Designing a minibinder against a GyrI-like domain-containing protein from Bacillaceae

Target sequence: MTRIIKPDIHVVGVEVKAPFTAVYMSDTIKPRLWEEISKRSHEIKHQRKQASFIGVALSKNRIYHYIAGIEVTKPVQIPERMVGITLPAREYASYTHEGGGTRENTDQTYFYVLDKLRSQGLDHDPDAYSMEVHADLRTNKFTVCIPLRDE

Starting binder sequence: MTEEEVVREFLKELKRWAKSKGLDLDNASEDQLYKAAKAFLEERKEEYGPLTLTEKVLKEDIKFYLNN

Backbone model:
């Protein structure tokens, strides 16, 4: 786990907004969103060269909000039933899952990293999106980025 | 993904889970459906990690799923 400052990150993708407990169904919900992005990725304009597939998540006000998307240089000309979001430049705690284990998913990795942060006297920012970054959706390798509380 | 689709996915997964436990939800009372949904979500909590579920949050979320 490392601390890293990232620039503004723009993502275009498909979203879900659901009750907070829907996070417990993420192994059903997320694959459907990623399947749609895989079929519709050609519709997304301004993708970065070798763009990462980025899932962004926020649980706030009893709503679980998740977007499965692709990194873009600017979030414009957004396809039907897609959304754009800009994550502002800020500090994250970054942890890379190197693969293995079919039961270790992005949510389990998120909670593991969050627990480690708290054991070190740190915490996530509850008002900011976390990220799940995939260079290749076909592998079980991904990076979780947890937004750190500013103070 | 729409709210209707989320509800359908929840009910599909709940039914699959119930079948694996030997439960028949087709003839379940409203109270039995609530208890099954609660047990399903609590089992998923153990698998996914420690989220704090208050009774209020659990009740309201289950009503969202079962009333759609």
């Amino acid at each position: 786990m490392t601390r890293i400052i990232k620039p503004d990150i723009h993502v275009v993708g498909v979203e879900v907004k659901a009750p907070f407990t829907a996070v417990y169904m993420s192994d059903t919900i997320k694959p459907r969103l990623w399947e749609e992005i895989s079929k519709r990725s050609h519709e997304i304009k301004h993708q970065r060269k070798q763009a990462s597939f980025i899932g962004v998540a926020l649980s706030k006000n009893r709503i679980y909000h998740y977007i499965a998307g692709i990194e873009v240089t600017k979030p414009v000309q957004i396809p039907e039933r897609m959304v754009g979001i800009t994550l502002p430049a800020r500090e994250y705690a970054s942890y890379t899952h190197e693969g293995g284990g079919t039961r270790e998913n992005t949510d389990q990795t998120y909670f593991y990293v969050l627990d480690k942060l708290r054991s070190q006297g740190l915490d996530h920012d509850p008002d900011a999106y976390s990220m799940e970054v995939h260079a290749d959706l076909r592998t079980n390798k991904f990076t979780v980025c947890i937004p750190l509380r500013d103070e | 993904m729409t709210e209707e689709e989320v509800v359908r996915e929840f009910l599909k997964e709940l039914k699959r889970w119930a079948k694996s436990k030997g439960l028949d939800l087709d003839n379940a009372s409203e109270d039995q459906l609530y208890k099954a949904a609660k047990a399903f979500l609590e089992e998923r909590k153990e698998e996914y990690g420690p989220l704090t579920l208050t009774e209020k949050v659990l009740k309201e979320d289950i009503k969202f799923y079962l009333n759609n």

All structures and binding effects described here came from calculation, not from experiment.

1. With valine in place of the binder's Leu51 and tryptophan in place of Glu60, computed binding went down sharply. Leu51, in a loop, had rested against target Tyr24 and Phe111, and Glu60, in helix 3, had formed a salt bridge with target Arg62, which tryptophan cannot do. The variant could not be placed reliably on the target, so neither change could be singled out. The starting design remained the parent sequence.

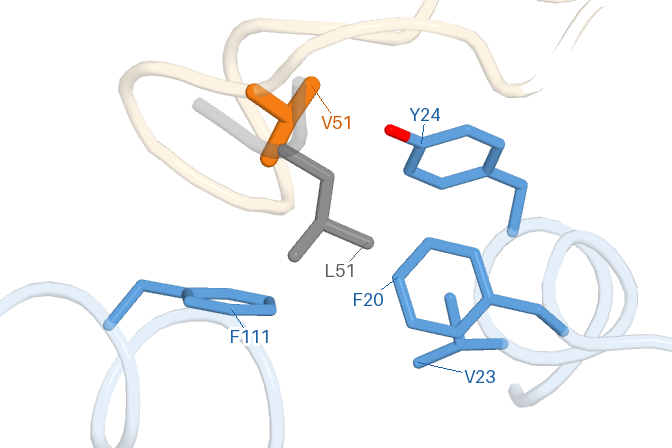
Valine in place of Leu51, overlaid on the earlier design's pose near target Phe20, Val23, Tyr24 and Phe111, with the old side chain gray, the new one orange and target residues blue. Only one of the repeated predictions is pictured each time, with dashes for its possible hydrogen bonds; the text counts only contacts that most of the models share.

2. Isoleucine in place of Glu9 and lysine in place of Leu11, both in helix 1, improved the modelled interface. Ile9 lay against target Thr28 and Arg32 as the glutamate had, but without the salt bridge to Arg32. Binder Glu5 also lost its bridge to that arginine and Lys12 came near it, while Glu13 gained a hydrogen bond to target Thr28. Position 11 had no steady contact before or after. Nonpolar packing on the arginine's aliphatic stem may have outweighed exposed ion pairs, though neither change was tested alone. Both were carried forward.

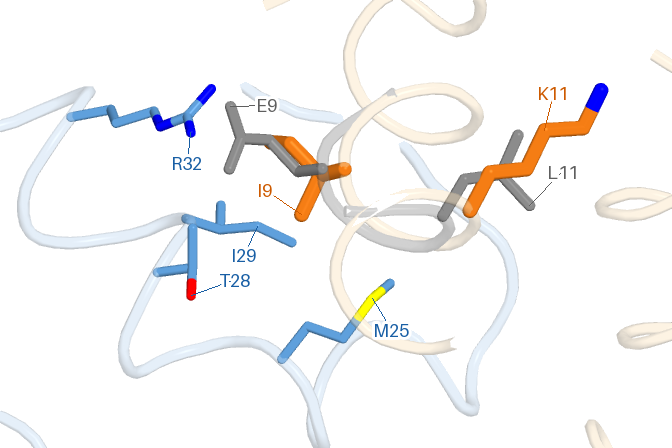
Isoleucine in place of Glu9 and lysine in place of Leu11, with target Met25, Thr28, Ile29 and Arg32.

3. Leucine in place of Tyr48, in helix 2, and alanine in place of Pro50, in the following loop, gave a better predicted binder. Tyr48 had touched target Tyr24 and Asp107, whereas Leu48 touched Tyr24 and Phe111. Ala50 met the same aromatic pair, where proline had made no steady contact, and binder Leu51 let go of both. Binder Phe40 also reached target Met25, and the Glu47 backbone bonded to target Gln108. Smaller nonpolar side chains probably fitted the rings more closely. This variant became the parent sequence.

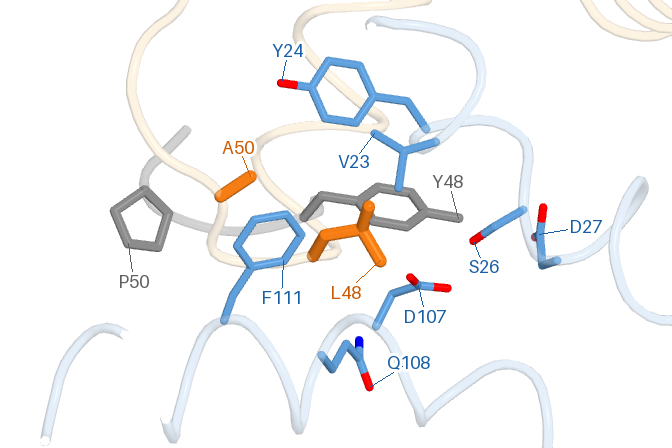
Leucine in place of Tyr48 and alanine in place of Pro50, with target residues including Tyr24, Asp107 and Phe111.

4. Isoleucine in place of Leu48 and threonine in place of Asp61 made the variant much less likely to bind, by the model. Ile48 kept target Tyr24 and Phe111 and added Gln108. Asp61, in helix 3, had touched target Pro19 and Thr21 and hydrogen-bonded to the backbone of Phe20 and Thr21 and to the Thr21 side chain; Thr61 merely touched Thr21. Binder Tyr65 lost its bond to Thr21 too. Removing a carboxylate well suited to backbone amides seemed the likelier cause, although β-branched isoleucine may also have strained helix 2. Both changes were dropped.

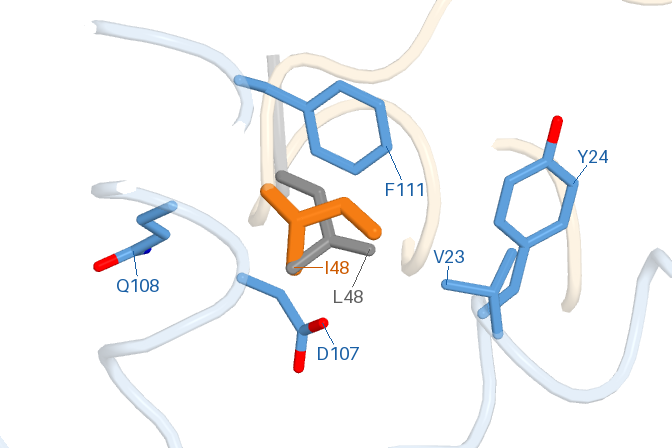
Isoleucine in place of Leu48, with target Val23, Tyr24, Asp107, Gln108 and Phe111.

5. Alanine in place of the loop residue Leu53 raised computed binding. Leucine had lain against target Phe20 and Tyr24. Alanine kept the Phe20 contact and made a backbone hydrogen bond to Tyr24, as did binder Leu51. Binder Val57 reached target Arg62, while Leu41 lost target Thr21 and Leu48 lost target Phe111. Trimming the side chain apparently let the loop's main chain approach the tyrosine, and the change was kept.

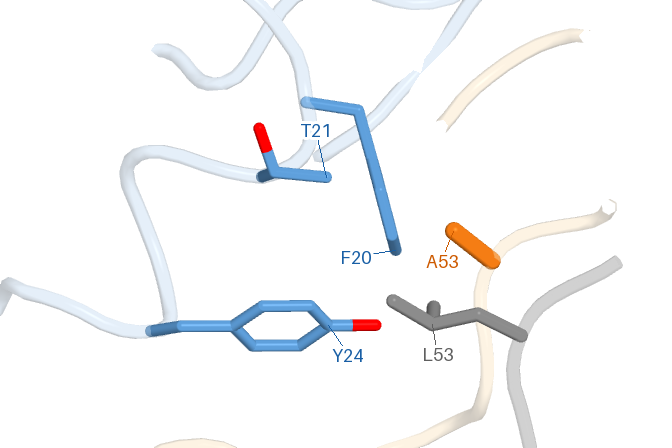
Alanine in place of Leu53, with target Phe20, Thr21 and Tyr24.

6. Serine in place of Glu3 and tyrosine in place of Phe40 left predicted binding essentially unchanged. Glu3, in helix 1, had only grazed target Lys17, and serine made no steady contact. In helix 2, Tyr40 sat on target Met25 as phenylalanine had, its hydroxyl finding no target partner. The parent sequence stood.

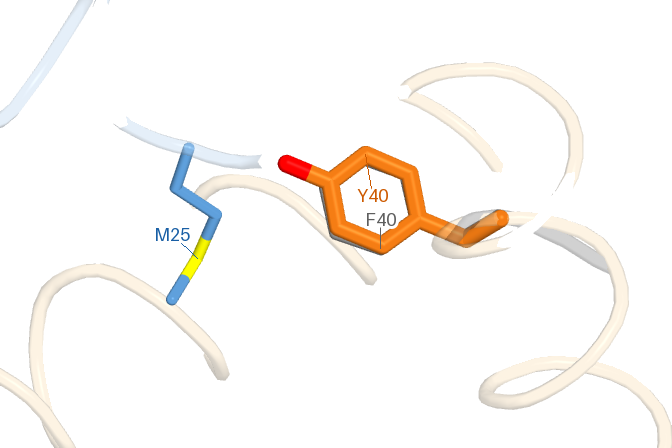
Tyrosine in place of Phe40, beside target Met25.

7. With methionine in place of both Leu41 and Lys45, in helix 2, the modelled interface deteriorated badly. Both positions still touched target Tyr24, but the binder's loop shifted: Ala50 lost its contact with that ring and Leu51 its backbone bond, while Thr52 bonded to it instead. Binder Leu48 gained target Asp107 and Phe111, and Phe40 left target Met25. The flexible methionines may have unsettled the fit around Tyr24. Neither was kept.

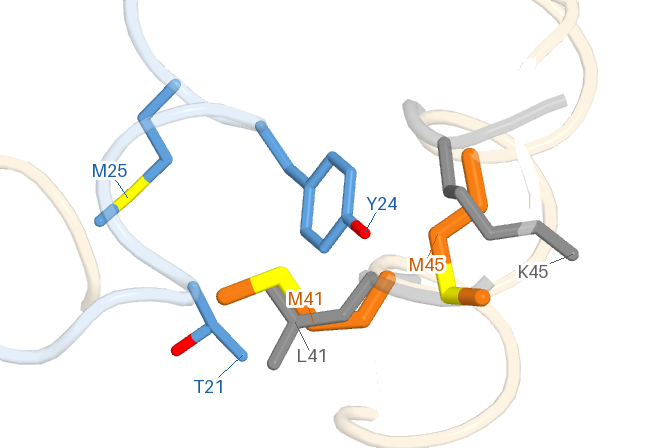
Methionine in place of Leu41 and Lys45, with target Thr21, Tyr24 and Met25.

8. Methionine in place of Leu41 with tryptophan in place of Ala50 produced a far poorer predicted binder. Met41 kept target Tyr24 and added Thr21, while Trp50 kept target Phe111 but traded Tyr24 for Val23. Binder Phe40, Glu47 and Val57 lost their respective contacts with target Met25, Gln108 and Phe20. The indole was plausibly too large for alanine's site, but Met41, shared with the previous variant, was also suspect. The variant was discarded.

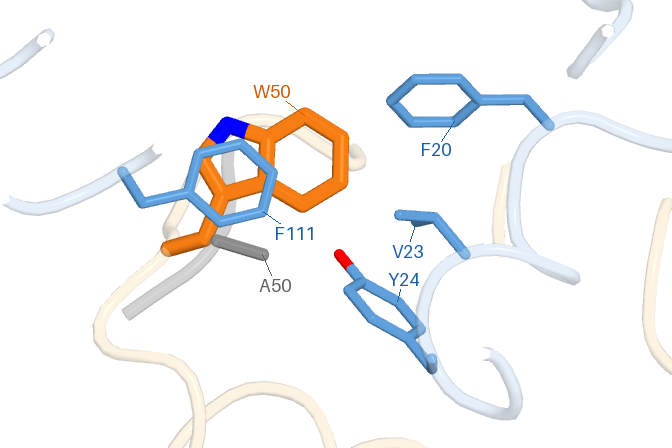
Tryptophan in place of Ala50, with target Phe20, Val23, Tyr24 and Phe111.

9. Lysine in place of Glu47 and methionine in place of Tyr65 greatly reduced predicted binding. Position 47, in helix 2, kept its bond to target Gln108, which used the binder's backbone. Tyr65, in helix 3, had covered target Pro19 and Met25 and hydrogen-bonded to Thr21 and the Ala22 backbone. Methionine, with neither ring nor hydroxyl, only brushed Thr21 and Met25, which probably explained the fall. The parent sequence was retained.

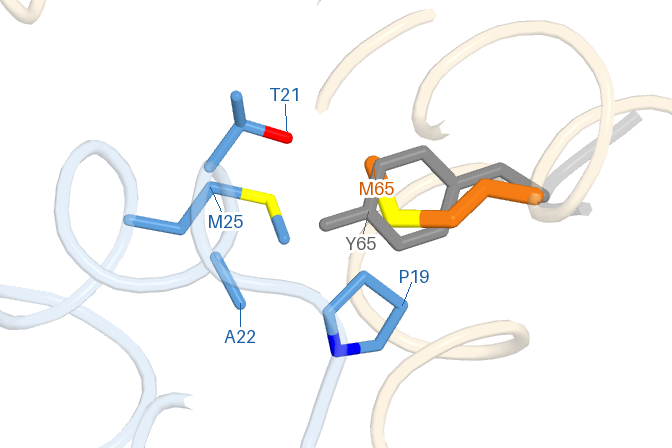
Methionine in place of Tyr65, with target Pro19, Thr21, Ala22 and Met25.

10. Leucine in place of Arg44 and threonine in place of Val57 made little difference to computed binding. In helix 2, Leu44 gave up the salt bridge to target Asp27 but stayed on Tyr24 and picked up Met25, which binder Phe40 released. Binder Leu41 regained target Thr21. In helix 3, Thr57 held target Phe20 but lost Arg62. New nonpolar contact may have offset the lost ion pair. Neither change was adopted.

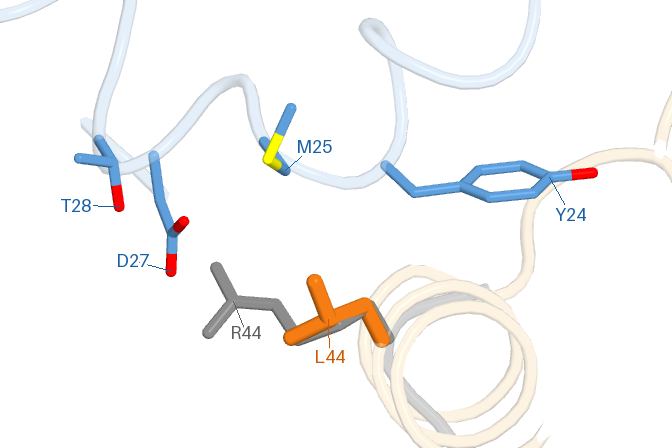
Leucine in place of Arg44, with target Tyr24, Met25, Asp27 and Thr28.

11. With lysine in place of Glu47 and glutamine in place of Val57, the variant was about as likely to bind, by the model, as the parent sequence. Lys47 again kept the backbone bond to target Gln108, Gln57 touched target Phe20 but no longer Arg62, and binder Leu48 moved from target Tyr24 to Asp107. The tolerance of Lys47 here pointed to the loss of Tyr65 as the trouble in variant 9. These changes were not taken up.

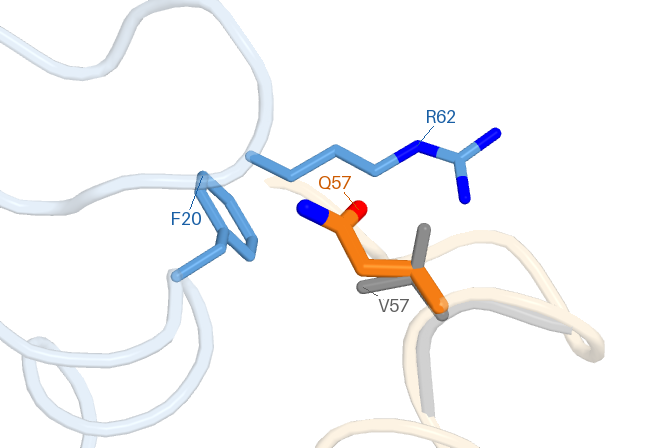
Glutamine in place of Val57, with target Phe20 and Arg62.

12. Phenylalanine in place of Arg44 sent computed binding steeply down. The new ring touched target Tyr24 but could not pair with Asp27, and the binder's Phe40 and Ala50 came off target Met25 and Tyr24, respectively. Leucine had lost the same salt bridge without evident cost, so the likelier problem was a rigid ring that displaced its neighbours without taking over the Met25 contact. Arginine stayed.

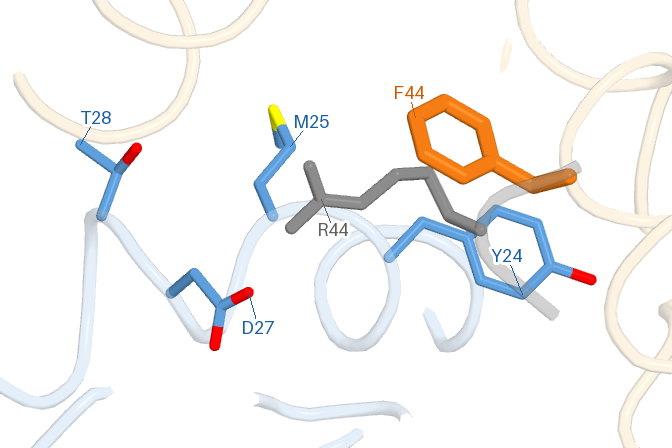
Phenylalanine in place of Arg44, with target Tyr24, Met25, Asp27 and Thr28.

13. Leucine in place of Glu13 and glutamate in place of Leu51 improved predicted binding. In helix 1, Glu13 had by now only a marginal contact with target Thr28, whereas leucine settled against both Thr28 and Met25. In the loop, Glu51 preserved the backbone bond to target Tyr24 and added a salt bridge to Arg118. Each side chain seemed better matched to its surroundings, though their shares of the gain were unknown. Both entered the parent sequence.

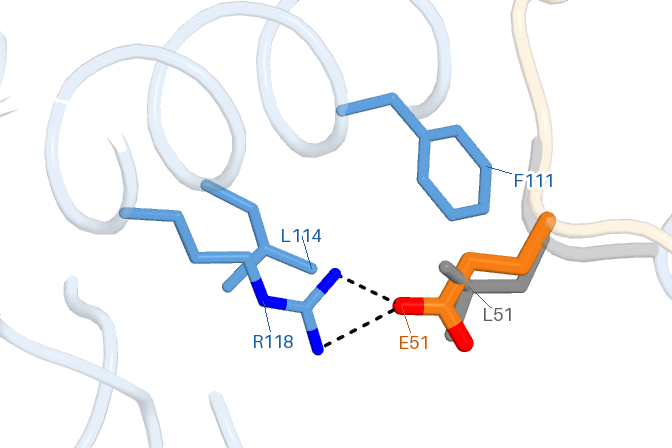
Glutamate in place of Leu51, with target Phe111, Leu114 and Arg118.

14. The modelled interface neither improved nor deteriorated appreciably with asparagine in place of Glu3 and glutamate in place of Lys56. Asn3 skimmed target Lys17, Ala18 and Pro19, where glutamate had skimmed only Lys17. Glu56, in helix 3, formed a salt bridge to target Arg62, where lysine had no steady contact. That arginine already had binder Glu60 as a partner, so perhaps a second added little. The changes were set aside.

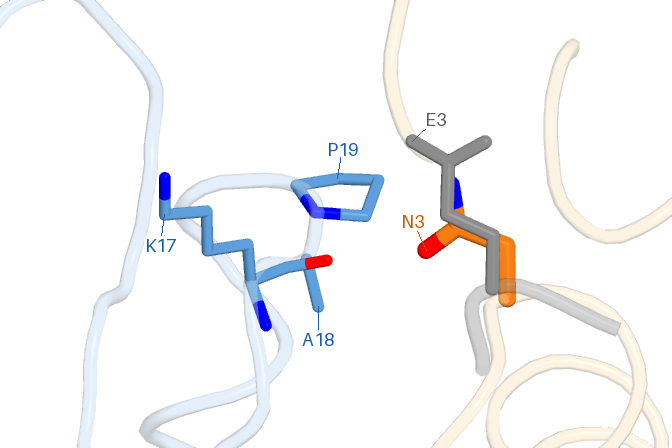
Asparagine in place of Glu3, with target Lys17, Ala18 and Pro19.

15. Arginine in place of Lys45 and glutamine in place of Val57 gave neither a better nor a poorer predicted binder. Arg45 lay on target Tyr24 as lysine had, consistent with either long, basic side chain serving there. Gln57 this time kept target Arg62 and lost Phe20, and binder Leu13 slipped off target Thr28. The parent sequence was left as it was.

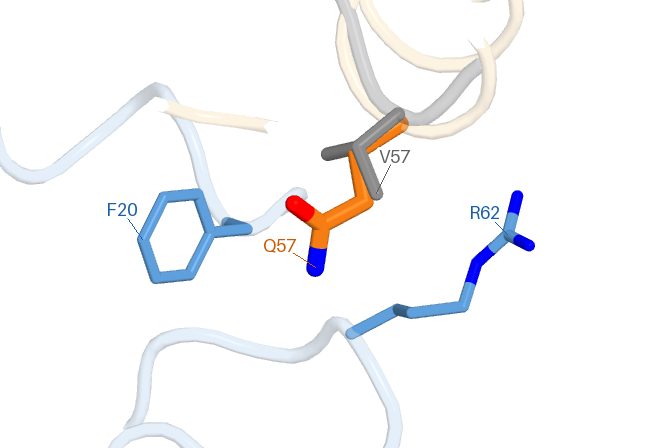
Glutamine in place of Val57, beside target Phe20 and Arg62.

16. With aspartate in place of Thr54 and glutamate in place of Lys56, computed binding held about level. Loop position 54 made no steady target contact with either side chain, and Glu56 only just reached target Arg62, which suggested that its earlier salt bridge was not a firm one. Neither change was carried forward.

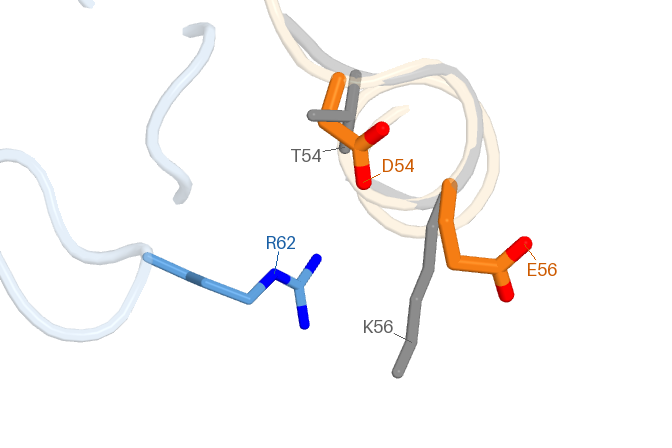
Glutamate in place of Lys56 and aspartate in place of Thr54, with target Arg62.

The best design was variant 13, a far better predicted binder than the starting design, with a confidently modelled interface. It carried Ile9, Lys11, Leu13, Leu48, Ala50, Glu51 and Ala53.

Final binder sequence: MTEEEVVRIFKKLLKRWAKSKGLDLDNASEDQLYKAAKAFLEERKEELGAETATEKVLKEDIKFYLNN

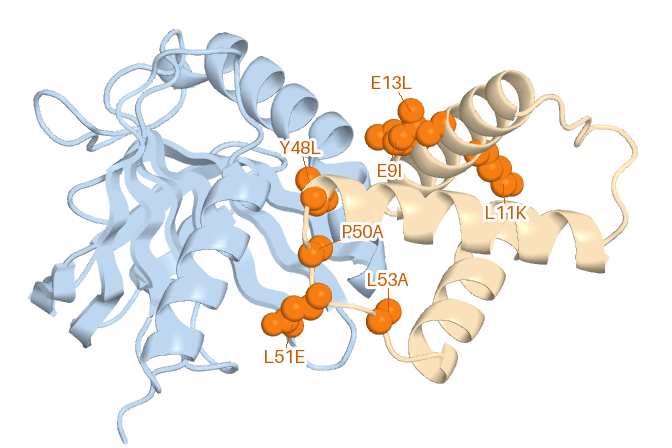
The whole final complex, with the target pale blue, the binder pale orange and the side chains that differ from the start as orange spheres.

The predictions favored a binder that closed around target Tyr24, using Leu41, Leu48 and the long side chains at 44 and 45, with alanines at 50 and 53 against target Phe111 and Phe20 and the loop backbone bonded to the tyrosine. They also favored a carboxylate at binder position 61 and a tyrosine at 65, supplying packing and hydrogen bonds to the target stretch from Pro19 to Ala22. Aliphatic residues at binder positions 9 and 13 suited target Met25, Thr28 and Arg32, alongside Phe10 and an aromatic ring at 40 on Met25. Binder Met1, never varied, paired its backbone with target Glu15 and lay against Val16, Ile29, Arg32 and Leu33.

Salt bridges were less dependable in the model. Binder Glu51 reached target Arg118 in an improved variant and Glu60 remained paired with target Arg62, but the bridges to target Arg32 and Asp27 could be given up. Binder positions 3, 47, 54, 56 and 57 tolerated the changes tried. The clearest thing to avoid was phenylalanine at binder position 44. On the evidence of paired changes, the predictions also argued against replacing Asp61 or Tyr65, against methionine at 41 or 45, against tryptophan at 50, and against combining Val51 with Trp60.